# Shaping a nanobody against a fungal tRNA deaminase

The target is a fungal tRNA(adenine(34)) deaminase, an enzyme that converts adenosine to inosine at the tRNA wobble position. The site consists of helical surfaces, with charged and hydrophobic side chains, and neighboring loops.

Target sequence: MNNQTENSPTSVVDNTDQDDRIRNKRLGFMREALKMAEEAYTVSEVPVGCVFVHDDRVVGRGRNETNVMKNGTRHAELVAIDRMLAPNSGFKSEDFGATDLYVTVEPCIMCASALRQVGIRSVFYGCANDRFGGCESVLHVNSDEGIDGSPYPSEGGYYRDEAVLYLRKFYVRENTSAPAPRKKANRILKTQDLEIGGHDE

Starting nanobody: QVQLQESGGGLVQSGGSLRLSCAASRNAKRMYLPGWYRQAPGNQRELVASIYSQGDTEYVDSVKGRFTISRDIAENTVYLQMNSLNPEDTAVYYCKGLIEGRLDIDYYWGKGTQVTVSS

Here is the predicted structure of the unmutated complex.
Amino acid sequence: MNNQTENSPTSVVDNTDQDDRIRNKRLGFMREALKMAEEAYTVSEVPVGCVFVHDDRVVGRGRNETNVMKNGTRHAELVAIDRMLAPNSGFKSEDFGATDLYVTVEPCIMCASALRQVGIRSVFYGCANDRFGGCESVLHVNSDEGIDGSPYPSEGGYYRDEAVLYLRKFYVRENTSAPAPRKKANRILKTQDLEIGGHDE
Amino acid sequence: QVQLQESGGGLVQSGGSLRLSCAASRNAKRMYLPGWYRQAPGNQRELVASIYSQGDTEYVDSVKGRFTISRDIAENTVYLQMNSLNPEDTAVYYCKGLIEGRLDIDYYWGKGTQVTVSS
Repeated sequence: MNNQTENSPTSVVDNTDQDDRIRNKRLGFMREALKMAEEAYTVSEVPVGCVFVHDDRVVGRGRNETNVMKNGTRHAELVAIDRMLAPNSGFKSEDFGATDLYVTVEPCIMCASALRQVGIRSVFYGCANDRFGGCESVLHVNSDEGIDGSPYPSEGGYYRDEAVLYLRKFYVRENTSAPAPRKKANRILKTQDLEIGGHDE
Repeated sequence: QVQLQESGGGLVQSGGSLRLSCAASRNAKRMYLPGWYRQAPGNQRELVASIYSQGDTEYVDSVKGRFTISRDIAENTVYLQMNSLNPEDTAVYYCKGLIEGRLDIDYYWGKGTQVTVSS
């Protein structure tokens, strides 16, 4: 504390500005995923939405297209991947390694594995999937060493409360509209809606 | 019943300032995705400003640098500070928020507050 006459804070300011720009960009892409989740809600699908981003451009979009009978293969992530891998889509499969996923709900174990197989670079998500999450909540399929495919980092909390509230909005409508409230495909989302704090019970 | 109530509108000279407030009714749960919208006569309602749960904001280009959206989570209130007003800002201003009610979760709109900027 002996050097009282000098100040050199400039390098700290530069790092903070870079971090803020990266965060704001990620928040912008997560807002796009939230819009896809709202679209799912309007067509009576579980409100999960996602975007894939390569070179700061959205290169793929998806929302839940599950049905009331079964849900395993119609998650937002897989819907988008199928479209991105279609002939003449303009997206090359080797570009997944420089592509990030933004999804409103933590990928389930099956989706986390598919993302690893295609070689995704990073995954950002809104709220946890406490029952079936494959990136943090139940298993770490994205990072575990014994699993095939390239590991990838994941980070949650991007608009967590909004993601949870969209799921709860869907649950409330299902209870007031459906005579049989047992929708197997959406049991994990119902549990998240009931526990807005997101803590495992 | 959940209601949103705007206040703070009025008549102001060009270059002046106004501060709008939008409060959710006392028994309402926390408001999410709050935003301010405006509608001038003969036009469609347009988004003016939004504030998100992590404190980040968005503005329509015509108000950037002049308007500031903010909120008080504890009071369940959202604000719009409007500086350097010009006649093109004349409109009815509405707030909107996503609120969990007793039997529903939906977007609610205020009834609007008139802002008139004289030249």

Numbering runs sequentially along each chain, not by an antibody scheme. All structures and effects here come from a computational model and remain unverified by experiment. Each variant is compared with the reference, the best design so far, and every substitution is in the binder.

## The charged contacts of CDR2 and CDR3

Would D56→F in CDR2, with E100→D in CDR3, count as affinity maturation? No, predicted affinity erodes sharply. In the reference, D56 forms a salt bridge with target R31 and a hydrogen bond to target Y159, while E100 pairs with target R168. The variant has no reliable pose. A bulky ring may fit poorly, or the shorter aspartate may fall short of its partner.

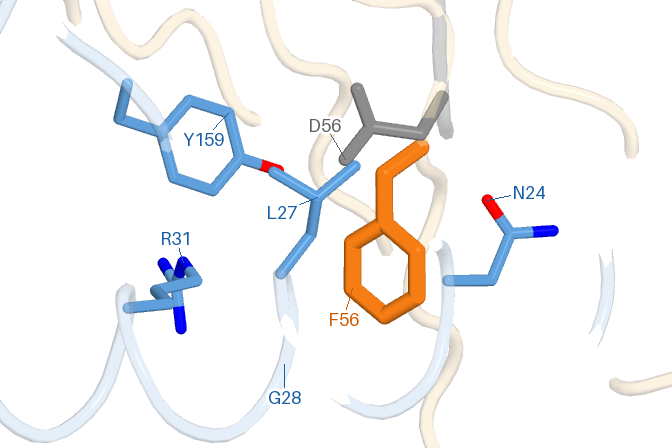
D56→F near target L27, R31 and Y159, with the old side chain gray, the new one orange and target residues blue. Throughout, dashed lines are the polar contacts of just the one model drawn; the text counts only contacts that most of the models share.

Would you expect L103→G and Y107→D, both in CDR3, to loosen the binder's hold? No, the modelled hold tightens, and this variant becomes the reference. L103 only grazes target V172, and glycine makes no lasting contact. Position 107 trades a hydrogen bond to target Y166 for a salt bridge with target K169. That pairing plausibly outweighs the like charge of nearby target E38, though the pose also shifts and the glycine may contribute.

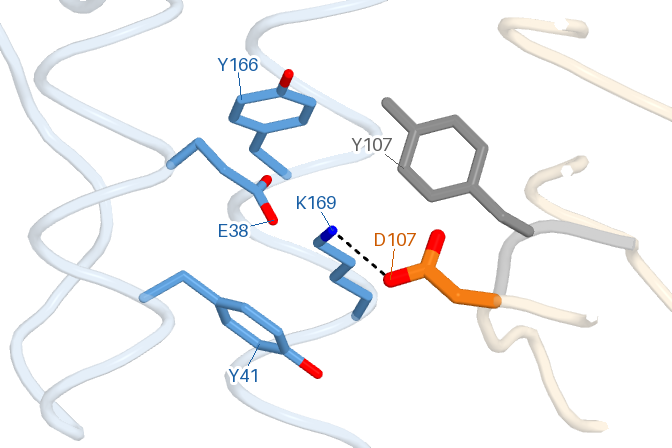
Y107→D among target E38, Y41, Y166 and K169.

## Around target E162 and L165

What do Y32→D in CDR1 and Y52→F in CDR2 do to binding? Predicted binding becomes much weaker. The pose shifts, yet position 32 still lies against target L165, and position 52 against target R31, Y159 and E162. These contacts do not explain the loss, although aspartate is generally a poor partner for leucine.

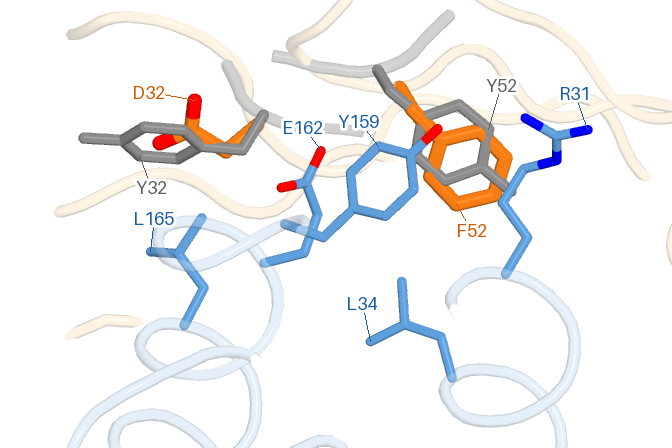
Y32→D and Y52→F with target R31, Y159, E162 and L165.

Does affinity mature with S53→H in CDR2 and I105→W in CDR3? No, computed affinity falls steeply. S53 hydrogen-bonds to target E162, and I105 rests against target R168, K169 and V172. Both replacements are larger and may crowd these spots, since the model cannot place the variant with confidence.

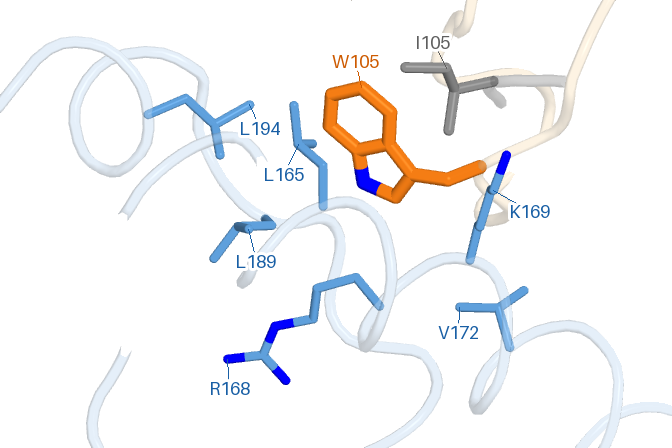
I105→W near target L165, R168, K169 and V172.

Should Y32→W in CDR1 and Q54→M in CDR2 loosen the hold? Yes, it is predicted to loosen greatly, with no dependable pose. Y32 sits against target L165, whereas Q54 only brushes target R23, L27, G157 and Y159. The larger ring may disturb the more substantial contact, but the effects cannot be separated.

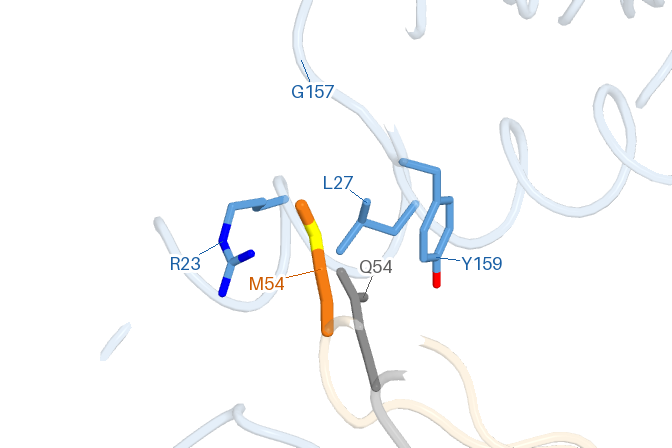
Q54→M near target R23, L27, G157 and Y159.

## CDR3 beside target K169

What follows from D104→N and D107→Y in CDR3? Modelled binding weakens greatly, and the pose becomes uncertain. D104 hardly reaches target V172, but D107 supplies the salt bridge to target K169. The starting design manages with Y107, so the loss may reflect its changed surroundings or the removal of both negative charges.

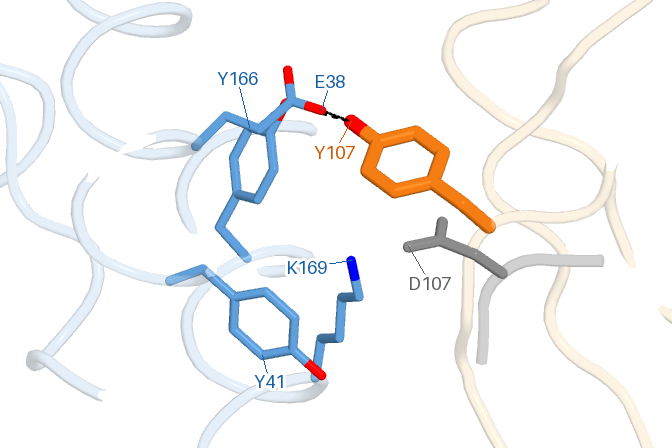
D107→Y among target E38, Y41, Y166 and K169.

Would D106→N and D107→Q, in the same loop, mature affinity? No, predicted affinity drops far below the reference, without a trustworthy pose. D106 just skims target Y41. Amides can hydrogen-bond but cannot preserve the salt bridge from D107 to target K169, again suggesting that this loop benefits from negative charge.

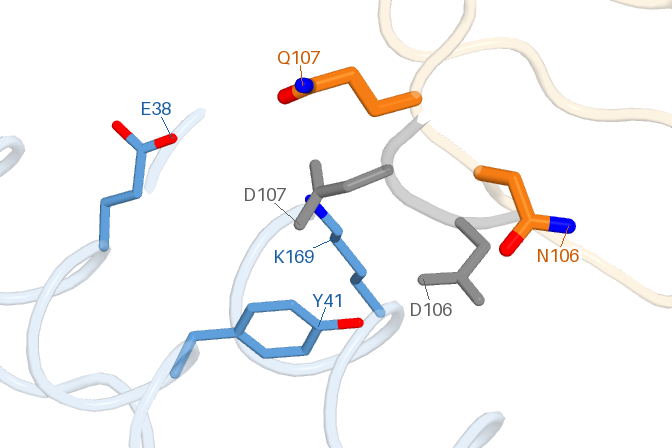
D106→N and D107→Q with target E38, Y41 and K169.

Would you expect a looser hold from L33→I in CDR1 and I105→L in CDR3? No, the computed hold tightens, and both substitutions carry forward. Position 33 keeps target E162 but leaves Y166, while position 105 keeps target R168 and K169 but leaves V172. Meanwhile, binder E58 gains packing against target R31, and binder D106 a hydrogen bond to target Y41. Different branching at the same size may let the loops settle better.

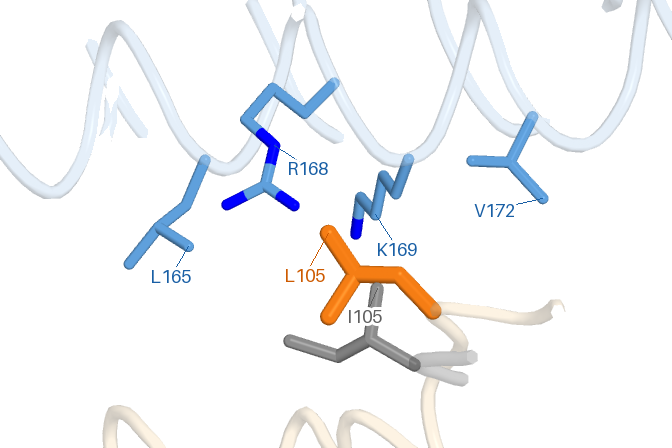
I105→L beside target L165, R168, K169 and V172.

How does binding respond to K96→R and L105→R in CDR3? It is predicted to become much weaker, and no convincing pose emerges. K96 has only a marginal contact with target E38. L105 lies against target R168 and K169, whose positive charges would likely repel an arginine.

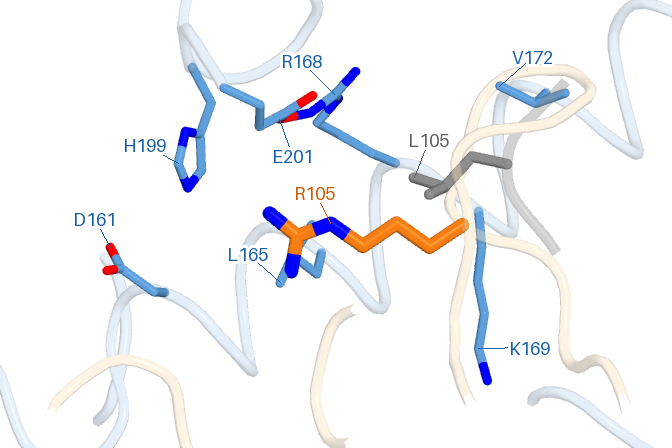
L105→R near target R168 and K169, with the variant laid onto the earlier design's pose.

Is pairing R30→L in CDR1 with L105→I in CDR3 a maturing change? No, modelled affinity erodes badly. R30 hydrogen-bonds to the backbone of target E201, while leucine finds no stable partner. I105 adds target L165 to its contacts, and other contacts appear, but those just gained by binder E58 and D106 disappear. Isoleucine serves in earlier references, so losing R30 may matter too.

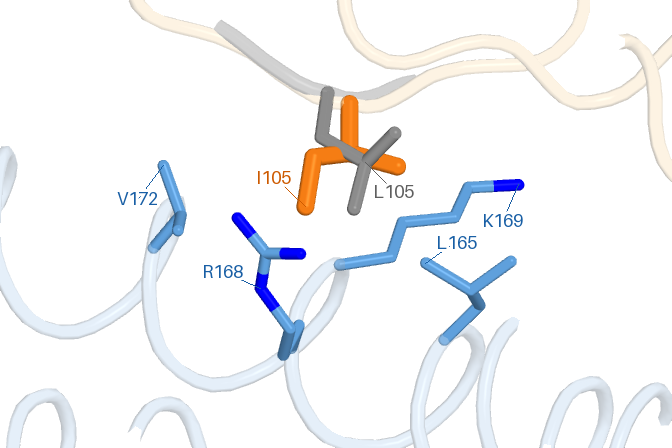
L105→I beside target L165, R168, K169 and V172.

## The CDR2 surface and its neighbors

Will Y32→L in CDR1 and E58→Y in CDR2 loosen the hold? Yes, the predicted hold loosens considerably. L32 retains the contact with target L165. However, E58 lies against target R31 and forms a salt bridge with target K35, whereas tyrosine keeps no consistent contact in the shifted pose. This basic patch probably prefers an acid.

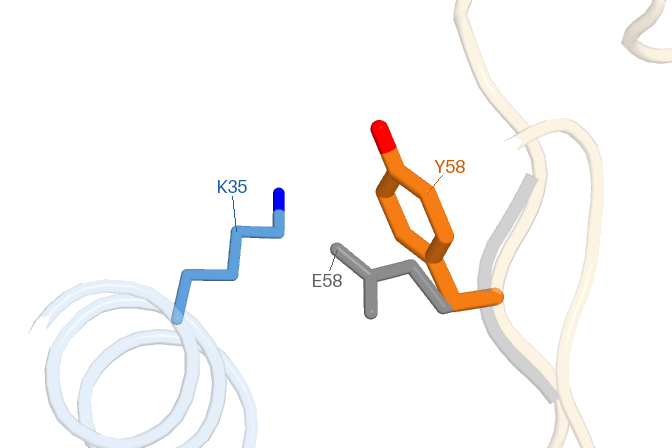
E58→Y near target K35, with the old binder laid onto the new pose.

What consequence do S53→A in CDR2 and L105→Y in CDR3 have? Computed binding becomes far weaker, and the pose is unresolved. Alanine lacks the hydroxyl that serine offers target E162, and tyrosine brings a ring to the spot beside target R168 and K169. Either could be responsible.

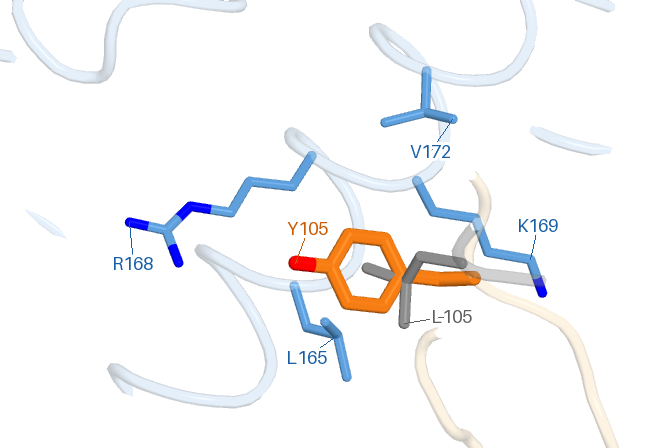
L105→Y near target L165, R168, K169 and V172.

Would D56→V in CDR2 and G101→A in CDR3 mature affinity? Yes, predicted affinity improves, making this the reference. Position 56 gives up its salt bridge to target R31 and hydrogen bond to target Y159, and instead nestles against target L27 and Y159. Compact valine may suit this hydrophobic patch better than the phenylalanine tried earlier. Position 101 has no persistent contact either way, though alanine could stiffen the loop.

The pose also shifts. Binder R19 gains a salt bridge with target E201, binder I51 meets target G197, and binder S53 meets target D161, while binder E58 loses its bridge to target K35.

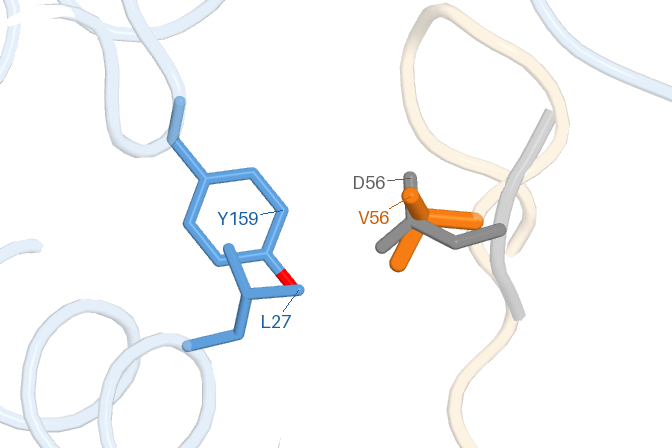
D56→V beside target L27 and Y159, with the old binder laid onto the new pose.

Would you expect Y52→L and Q54→A in CDR2 to loosen the hold? Yes, the modelled hold loosens sharply, leaving no credible pose. Y52 spans target R31, Y159 and E162, and Q54 now touches target E195. Smaller side chains probably leave these surfaces poorly covered.

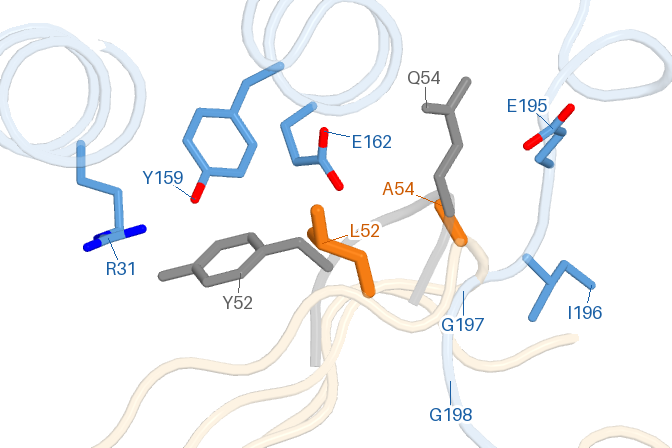
Y52→L and Q54→A near target R31, Y159, E162 and E195, with the variant laid onto the earlier design's pose.

What happens to binding with I33→V in CDR1 and L105→F in CDR3? It is expected to weaken greatly, and the binder's placement is uncertain. Valine shortens the side chain that meets target E162, while phenylalanine, like tryptophan and tyrosine before it, may be too bulky beside target R168 and K169.

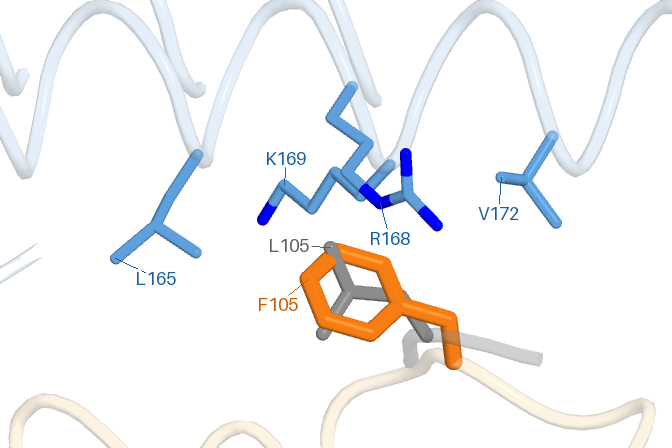
L105→F near target L165, R168, K169 and V172, with the variant laid onto the earlier design's pose.

The best design overall carries L33→I, D56→V, G101→A, L103→G, I105→L and Y107→D. It has a confidently modelled interface and is predicted to bind far better than the starting nanobody.

Its sequence: QVQLQESGGGLVQSGGSLRLSCAASRNAKRMYIPGWYRQAPGNQRELVASIYSQGVTEYVDSVKGRFTISRDIAENTVYLQMNSLNPEDTAVYYCKGLIEARGDLDDYWGKGTQVTVSS

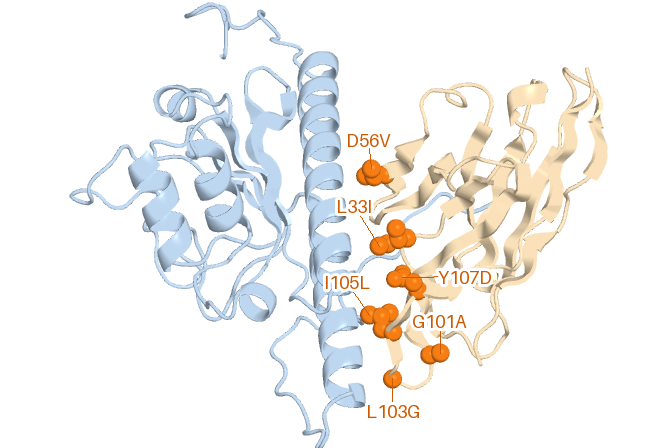
The whole final complex, with the target pale blue, the binder pale orange and side chains that differ from the start as orange spheres.

## What this target wants

Because substitutions come in pairs, individual preferences remain inferences. In CDR3, the predictions favor an acid at 107 for target K169 and leucine at 105 against target R168 and K169. In CDR2, they favor tyrosine at 52 across target R31, Y159 and E162, serine at 53 for hydrogen bonding to target E162, compact valine at 56 against target L27 and Y159, and glutamate at 58 for target R31.

In CDR1, they favor tyrosine at 32 against target L165, isoleucine at 33 against target E162, and arginine at 30, which ends up hydrogen-bonded to the backbone of target T191. Binder framework residues R19, S70, R71, I73 and Y79 extend the interface along the target loop from I196 to E201, though none is tested by substitution.

The predictions argue against rings or positive charge at binder position 105, stripping acids from CDR3, and replacing binder Y32, Y52 or S53.